# A nanobody against a RelE/ParE family toxin

A lone phenylalanine sits among the leucines of this site, where helices meet a few strands, with lysines on one flank and glutamates on the other. The target is a type II toxin-antitoxin system RelE/ParE family toxin from Bacteroidota, possibly a single domain of it, and the binder is a 112-residue nanobody.

Target sequence: MSYDLILTDNFKKEAKKLLKKYASLKSELAELGELLQEDPTLGTSLGNEIFKIRLAVASKNKGKSGGMRVMYLARIINQKIYLFSIFDKSQQDSISQKEITEILKNENLL

Starting nanobody: EVQLVESGGGLVQAGGSLRLSCVASGIGAFVFSSAWYRQPPGNERDWVATISARRTDYADSVKGRFTVSRDNAKNTLYLQMNSLEPEDTATYYCWDFFNNIWGQGTLVTVSS

Folding the sequences together gives this model.
Amino acid sequence: MSYDLILTDNFKKEAKKLLKKYASLKSELAELGELLQEDPTLGTSLGNEIFKIRLAVASKNKGKSGGMRVMYLARIINQKIYLFSIFDKSQQDSISQKEITEILKNENLL
Amino acid sequence: EVQLVESGGGLVQAGGSLRLSCVASGIGAFVFSSAWYRQPPGNERDWVATISARRTDYADSVKGRFTVSRDNAKNTLYLQMNSLEPEDTATYYCWDFFNNIWGQGTLVTVSS
């Protein structure tokens, strides 16, 4: 079973900034996309079809915490996955429900 | 700001080989899937091959003869075309899923 992967405008904007900084992120993000298309439930559910998943990034130094956090909406019935946010965990530990709601509203996904 | 530039096209005899290259400039190119398409003269653009992190897929008409590959360090997508046939004559385009952009194309002409 394979899901359609959709990149929101917010995700593209955030991803471009991080791709500039981390050379390995390109390959790691590609692999994550494939895994999610095979099983969108791999991440941690936040309810309302919203998930978060950690992405290890090899080009980050050991002295910098974490990898990336990728946020996605998995509409199982429609077989669609919307990547809507990505951020560097060393710069931002979490994302609030208010921030999630604003992103999804701006992307016309609520 | 992201551009794809194809090269390597030309005139080749049937049975011959060519290697096409698609070099990307800019951020985000070739992050997810990438593909080759071709447009035969007077026809619509047809899918040829797709490459992603874990697999490659080919149109039935080219399977076994064409090989798609990527070099992330050089930001380059390749298409190795072997056992070329006159029916392979087309302008070949690369496509990037992340940015949803096309290159300018490179013409391949296969003479019998």
């Amino acid at each position: 079973m394979s899901y359609d992967l959709i990149l929101t405008d917010n995700f593209k904007k955030e991803a471009k900034k991080l791709l500039k900084k981390y050379a390995s992120l390109k390959s790691e993000l590609a692999e994550l996309g494939e895994l999610l298309q095979e099983d969108p439930t791999l991440g941690t559910s936040l309810g309302n079809e919203i998930f978060k998943i950690r992405l290890a990034v090899a080009s980050k130094n050991k002295g910098k915490s974490g990898g990336m956090r990728v946020m996605y909406l998995a509409r199982i019935i429609n077989q669609k996955i919307y990547l809507f946010s990505i951020f560097d965990k060393s710069q931002q530990d979490s994302i609030s429900q208010k921030e999630i709601t604003e992103i999804l509203k701006n992307e016309n996904l609520l | 700001e992201v551009q794809l530039v194809e090269s390597g096209g030309g005139l080749v005899q049937a049975g011959g080989s060519l290697r096409l290259s698609c070099v990307a400039s800019g951020i985000g190119a070739f992050v997810f899937s990438s593909a080759w398409y071709r447009q035969p003269p007077g026809n619509e653009r047809d899918w040829v091959a797709t490459i992603s992190a874990r697999r490659t897929d080919y149109a039935d008409s080219v399977k076994g003869r064409f090989t798609v590959s990527r070099d992330n360090a050089k930001n380059t997508l390749y298409l190795q075309m072997n056992s070329l046939e006159p029916e392979d004559t087309a302008t070949y385009y690369c496509w990037d899923f992340f940015n949803n952009i096309w290159g300018q194309g490179t013409l391949v002409t296969v003479s019998s």

Residues are numbered sequentially along each chain, without an antibody numbering scheme. All structures and outcomes here are computed predictions, untested by experiment.

At the start, the binder's CDR1 puts Phe32 against that phenylalanine, target Phe11, and its hydrophobic neighbours. CDR2 faces target Glu31 and Glu34, while CDR3 runs from target Leu5 and Leu7 to Lys12 and Lys16. Each candidate is made from, and compared with, the working design, the best one up to that point.

## 1. A53G

Binder Ala53 in CDR2 rests against target Ala30. Removing its methyl group is expected to make little difference, so the starting design stays.

Gly53 forms a backbone hydrogen bond to target Glu34, and binder Arg55 pairs with target Glu38. Binder Phe32 trades target Ala30 for Leu83. The gains and losses seem to cancel.

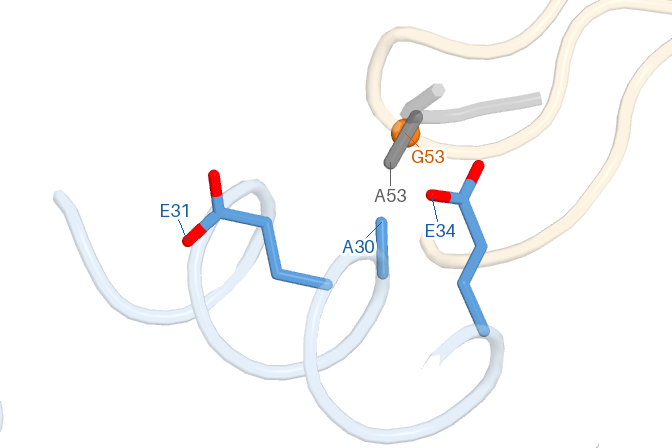
A53G near target Ala30, Glu31 and Glu34, with the old side chain gray, the new one orange and target residues blue. Each close-up shows one of several predicted models, with close polar atoms joined by dashes; a bond that most other predictions lack is treated as absent in the text.

## 2. F32L

Binder Phe32 in CDR1 contacts target Leu5, Leu7, Phe11, Leu29 and Ala30. Leucine here is expected to hurt badly.

The variant cannot be placed reliably on the target. With the other loops as they stand, the binder may need the ring's reach to span this hydrophobic patch.

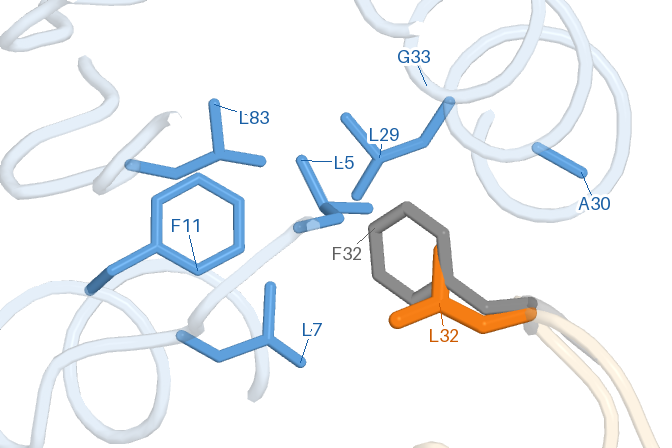
F32L laid onto the earlier design's pose, among target Leu5, Leu7, Phe11 and Leu29.

## 3. R54S

Binder Arg54 in CDR2 forms a salt bridge with target Glu31 and lies against Glu34. The replacement is expected to neither help nor hurt, and is not kept.

Ser54 hydrogen-bonds to target Glu34 through both backbone and side chain, which plausibly makes up for the lost charge pair.

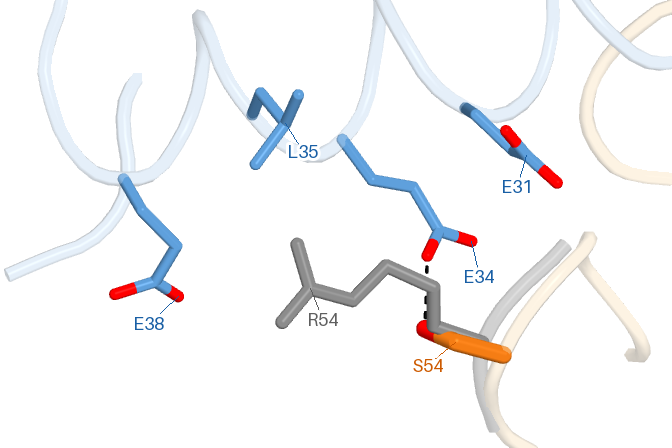
R54S beside target Glu31, Glu34 and Glu38.

## 4. F30L/F32P/N99K

Binder Phe30 grazes target Lys26, Phe32 covers the hydrophobic patch, and Asn99 in CDR3 hydrogen-bonds to target Lys16. Together, the replacements are expected to hurt severely.

No dependable binding mode emerges. Proline removes the ring and constrains the backbone, while the new lysine could repel target Lys16, but their effects cannot be separated.

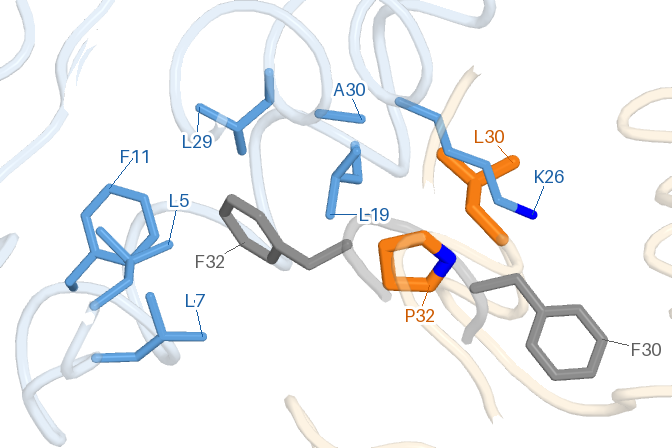
F32P and F30L laid onto the earlier design's pose, near target Leu5, Leu7, Phe11 and Lys26.

## 5. S33T/A53G/F97N

Binder Ser33 has no consistent partner, Ala53 touches target Ala30, and Phe97 in CDR3 leans on target Leu5 and Leu7. This combination is expected to help, and it becomes the working design.

Thr33 brushes target Leu5, Gly53 skims target Glu34 and Gln37, and Asn97 makes a backbone hydrogen bond to target Lys12. Binder Ser52 exchanges its bond to target Glu34 for a backbone bond to Gln37, and binder Arg54 lets go of target Glu31. Target Leu19 passes from binder Val31 to Phe98, and binder Phe32 reaches target Gly33. Such scattered changes suggest that the nanobody has reseated itself, though this candidate cannot tell us which replacement is responsible.

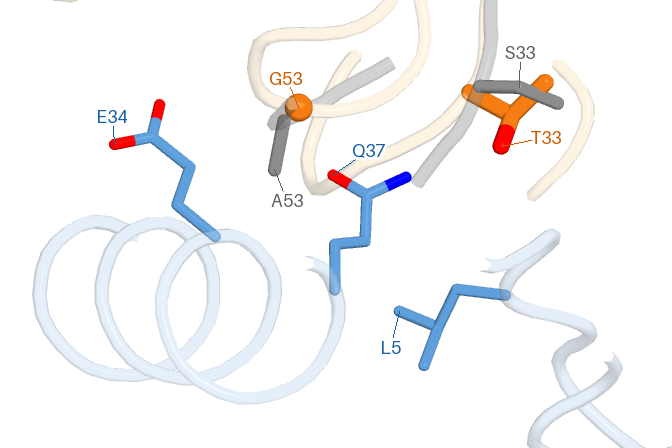
A53G and S33T near target Leu5, Glu34 and Gln37, with the old binder laid onto the new pose.

## 6. I27D/F30D/S52T

Binder Ile27 lies along target Lys16, Leu19 and Lys20, Phe30 is at the edge of target Lys26, and Ser52 has its backbone bond to target Gln37. The set is expected to hurt.

Neither aspartate finds a lasting partner, despite the nearby lysines. Thr52 keeps the bond and meets target Leu5, while binder Arg55 reaches target Asp4 and binder Asn97 adds a bond to target Lys12. Losing the isoleucine's nonpolar contact may outweigh these gains, although the other replacements could also contribute.

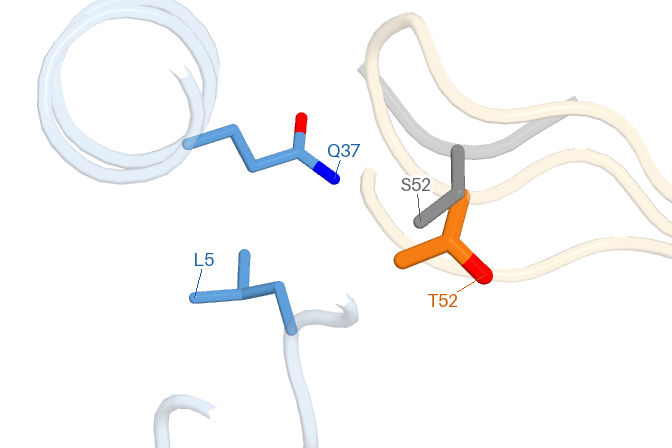
S52T beside target Leu5 and Gln37.

## 7. I27D/F32Y/R54K

Binder Ile27 again starts against target Lys16, Leu19 and Lys20. Binder Phe32 now touches target Leu5 and Gly33, while Arg54 lies on target Glu34 and pairs with Glu38. Replacing all three is expected to hurt binding.

Tyr32 spreads across the hydrophobic patch and hydrogen-bonds to the backbone of target Leu29 and Gly33. Lys54 preserves the arginine's contacts and adds a backbone bond to target Gln37, but Asp27 only grazes target Leu19 and Lys20. I27D is the common suspect in this candidate and the previous one, without being isolated in either.

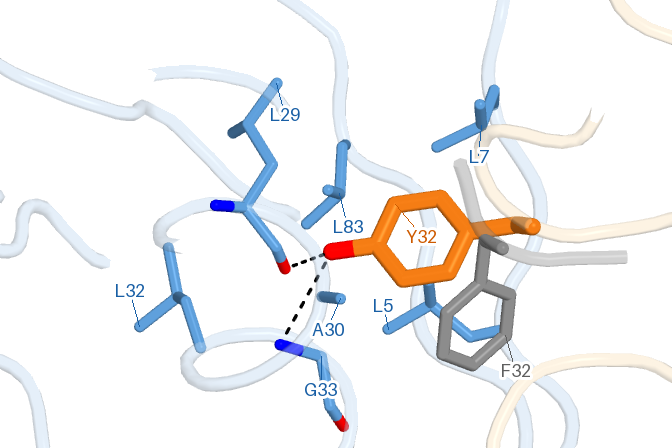
F32Y among target Leu5, Leu7, Leu29, Gly33 and Leu83.

## 8. S52V

Binder Ser52 in CDR2 holds target Gln37 through a backbone hydrogen bond. Valine at this position is expected to hurt a great deal.

The model does not settle on a trustworthy complex. A branched, nonpolar side chain may fit poorly where the loop approaches the target so closely.

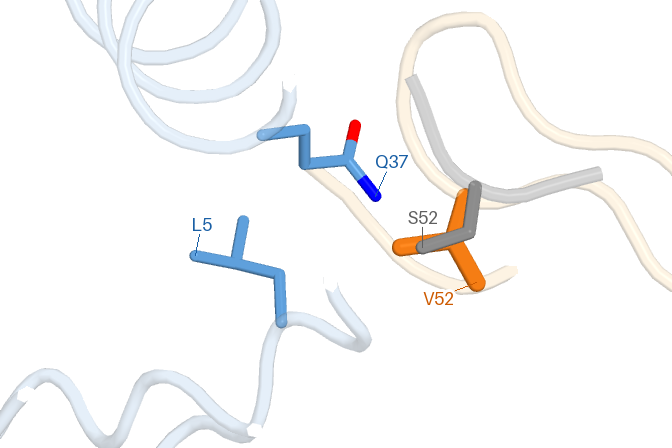
S52V beside target Leu5 and Gln37.

## 9. R54S

Binder Arg54 lies against target Glu34, with a salt bridge to Glu38. On this working design, serine is expected to hurt heavily.

The variant's placement is uncertain. The same replacement was neutral in candidate 3, so the reseated binder appears to depend more on a long, positive side chain reaching these glutamates.

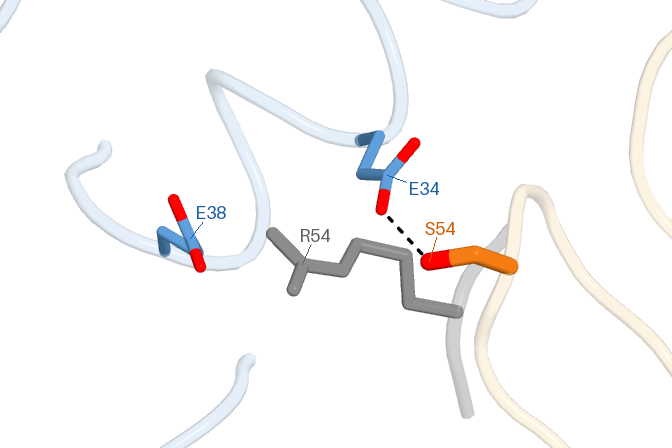
R54S beside target Glu34 and Glu38.

## 10. N97F

Binder Asn97 makes a backbone hydrogen bond to target Lys12. Restoring the original phenylalanine is expected to hurt.

Phe97 touches target Leu7, and older contacts return: binder Phe32 with target Phe11, and binder Arg54 with target Glu31. Binder Ser52 loses target Gln37, and binder Phe98 loses target Leu19. The ring seems to push the nanobody back toward its first arrangement, supporting a real contribution from F97N in candidate 5.

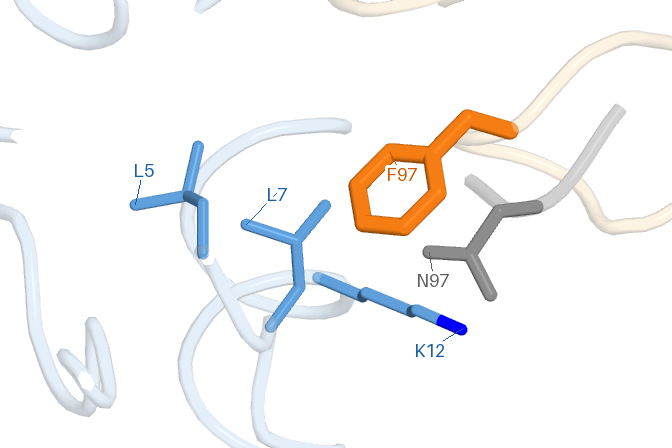
N97F near target Leu5, Leu7 and Lys12.

## 11. F32L

Binder Phe32 sits against target Leu5 and Gly33. The replacement is expected to help, and the working design takes it on.

Leu32 contacts target Leu7, and binder Arg55 comes to rest on target Asp4. This is the reverse of the outcome in candidate 2. After the reseating, a smaller hydrophobic side chain probably fits better and lets CDR2 approach the target's N-terminal strand.

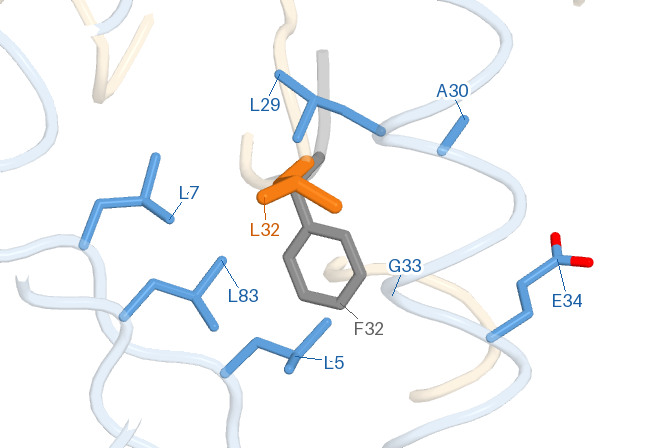
F32L among target Leu5, Leu7, Leu29 and Gly33.

## 12. F30L

Binder Phe30 in CDR1 makes only glancing contact with target Lys26. Leucine is expected to help here, and it is carried forward.

Leu30 touches the same lysine just as lightly, so the contacts do not explain the gain.

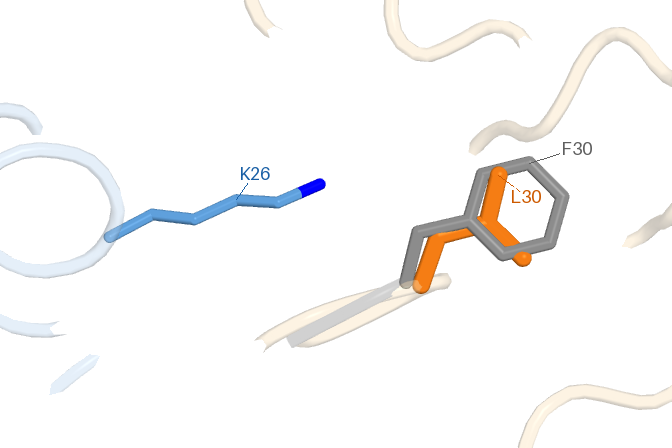
F30L beside target Lys26.

## 13. S52V/R54S/N100S

Binder Ser52 and Arg54 both make backbone bonds to target Gln37, and the arginine now forms salt bridges with target Glu34 and Glu38. Binder Asn100 in CDR3 has no regular partner. This candidate is expected to hurt substantially.

Val52 meets target Leu5, Ser54 merely rests on target Glu34, and Ser100 stays unengaged. CDR2 has lost these salt bridges and backbone bonds, a likely cause given that S52V and R54S each fared badly on an earlier working design.

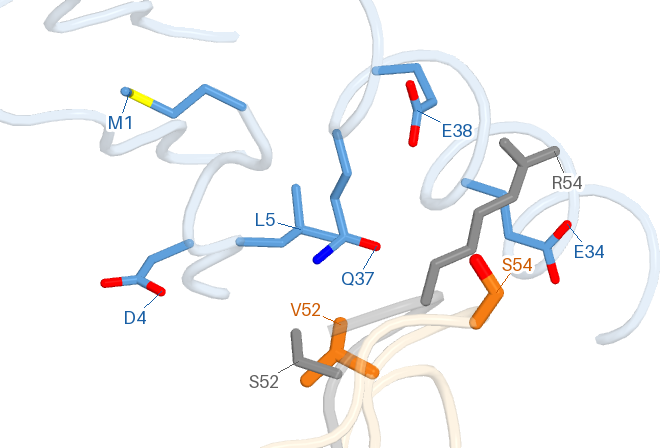
R54S and S52V near target Leu5, Glu34, Gln37 and Glu38.

## 14. S52V

Binder Ser52, with its backbone bond to target Gln37, is now replaced alone. Valine is again expected to hurt badly.

Val52 keeps that bond and touches target Leu5, as does binder Leu32. Binder Asn97 gains a bond to target Lys12, while binder Arg55 loses target Ser2. These contacts hardly account for so large a penalty, though a preference for a small, unbranched side chain would fit every variant at this position.

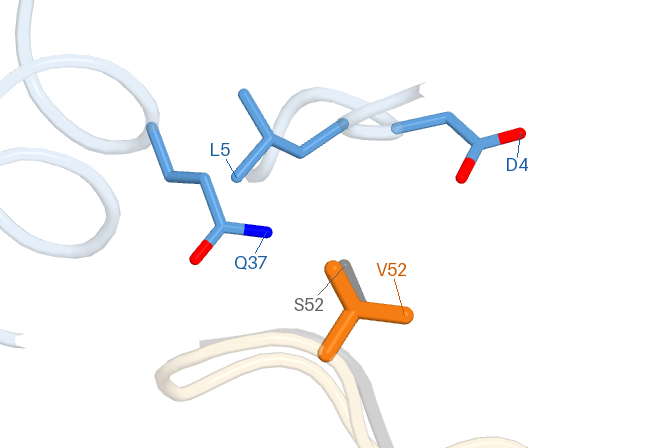
S52V near target Asp4, Leu5 and Gln37.

## 15. F98Y

Binder Phe98 in CDR3 lies along a target helix, against Lys12, Ala15, Lys16 and Leu19. Adding a hydroxyl is expected to hurt sharply.

No convincing pose is found. The ring probably occupies a snug groove lined partly by the lysines' carbon chains, with little room or no bonding partner for a polar tip.

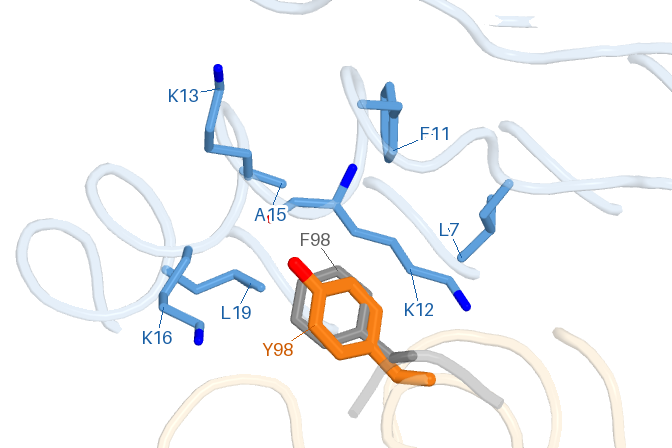
F98Y among target Lys12, Ala15, Lys16 and Leu19.

## 16. N99S

Binder Asn99 hydrogen-bonds to target Lys16. Shortening it to serine is expected to hurt greatly.

Ser99 makes no persistent contact with the target. It is presumably too short to reach the lysine, whose amino group is well suited to the asparagine's carbonyl oxygen.

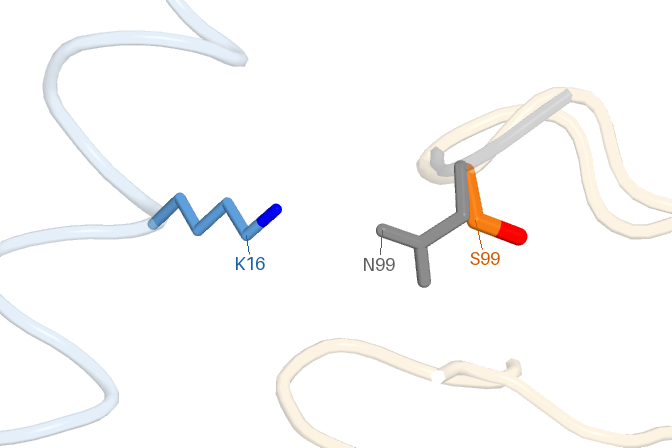
N99S beside target Lys16.

## 17. G28Y

Binder Gly28 in CDR1 just brushes target Leu19. A tyrosine here is expected to hurt considerably.

Tyr28 settles against target Leu19, and binder Leu32 picks up target Leu5, so the contacts alone would suggest a gain. The loop may need a backbone shape that glycine adopts more easily.

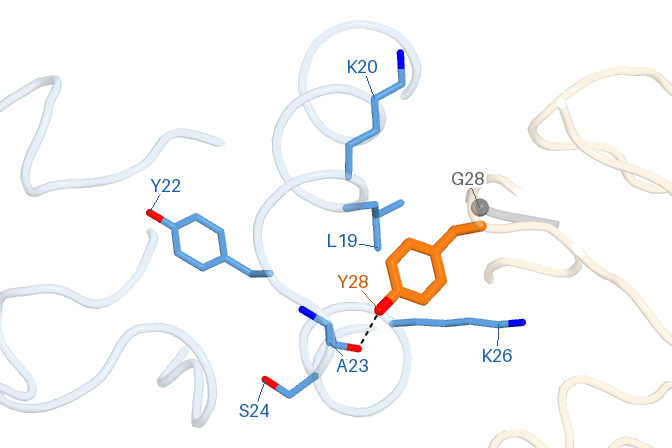
G28Y near target Leu19, Lys20 and Lys26.

## 18. L32F/G53A/N97G

Binder Leu32 contacts target Leu7, Gly53 skims target Leu5, Glu34 and Gln37, and Asn97 has its backbone bond to target Lys12. These replacements are expected to hurt severely.

The complex can no longer be modelled with confidence. Undoing F32L probably costs something, and added bulk at position 53 or flexibility at 97 may add to it, but none is isolated here.

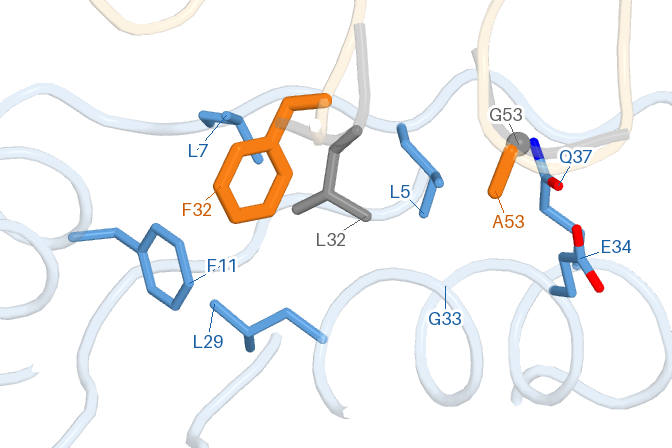
L32F and G53A laid onto the earlier design's pose, near target Leu5, Leu7, Glu34 and Gln37.

## The final design

The best design overall is candidate 12, carrying F30L/F32L/S33T/A53G/F97N. It is predicted to bind far better than the starting nanobody, and its interface is modelled with confidence.

Final nanobody: EVQLVESGGGLVQAGGSLRLSCVASGIGALVLTSAWYRQPPGNERDWVATISGRRTDYADSVKGRFTVSRDNAKNTLYLQMNSLEPEDTATYYCWDNFNNIWGQGTLVTVSS

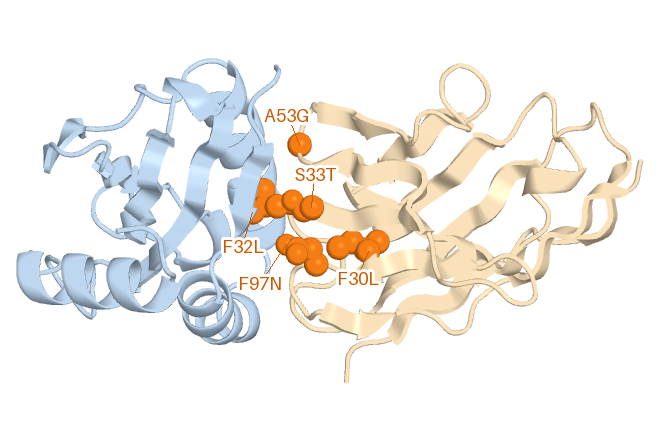
The final complex, with the target pale blue, the binder pale orange and the side chains that differ from the start as orange spheres.

## What this target wants

On the lysine-rich flank, the predictions favor nonpolar side chains supported by hydrogen bonds. Binder Phe98 lies between target Lys12 and Leu19, Asn99 reaches target Lys16, and Asn97 bonds to target Lys12 through its backbone. Binder Ile27 covers target Leu19 and Lys20, and Val31 meets target Lys26 and Leu29. Target Lys26 also bonds to the backbone of binder Ala29 and to framework Asn75.

At the hydrophobic centre, they favor modest bulk, with binder Leu32 against target Leu7 and no ring at position 97. On the acidic flank, they favor a long, positive residue at binder position 54 for target Glu34 and Glu38, a small serine at 52 beside target Gln37, and Arg55 against target Ser2 and Asp4.

In the final arrangement, the predictions argue against valine at binder position 52, serine at 54 or 99, and tyrosine at 28 or 98. Aspartate at 27 is also suspect, though it was never tried alone. Extra contacts do not guarantee a better prediction, and the preferences at 32 and 54 depend on the surrounding loops, so a replacement is worth reassessing whenever the pose shifts.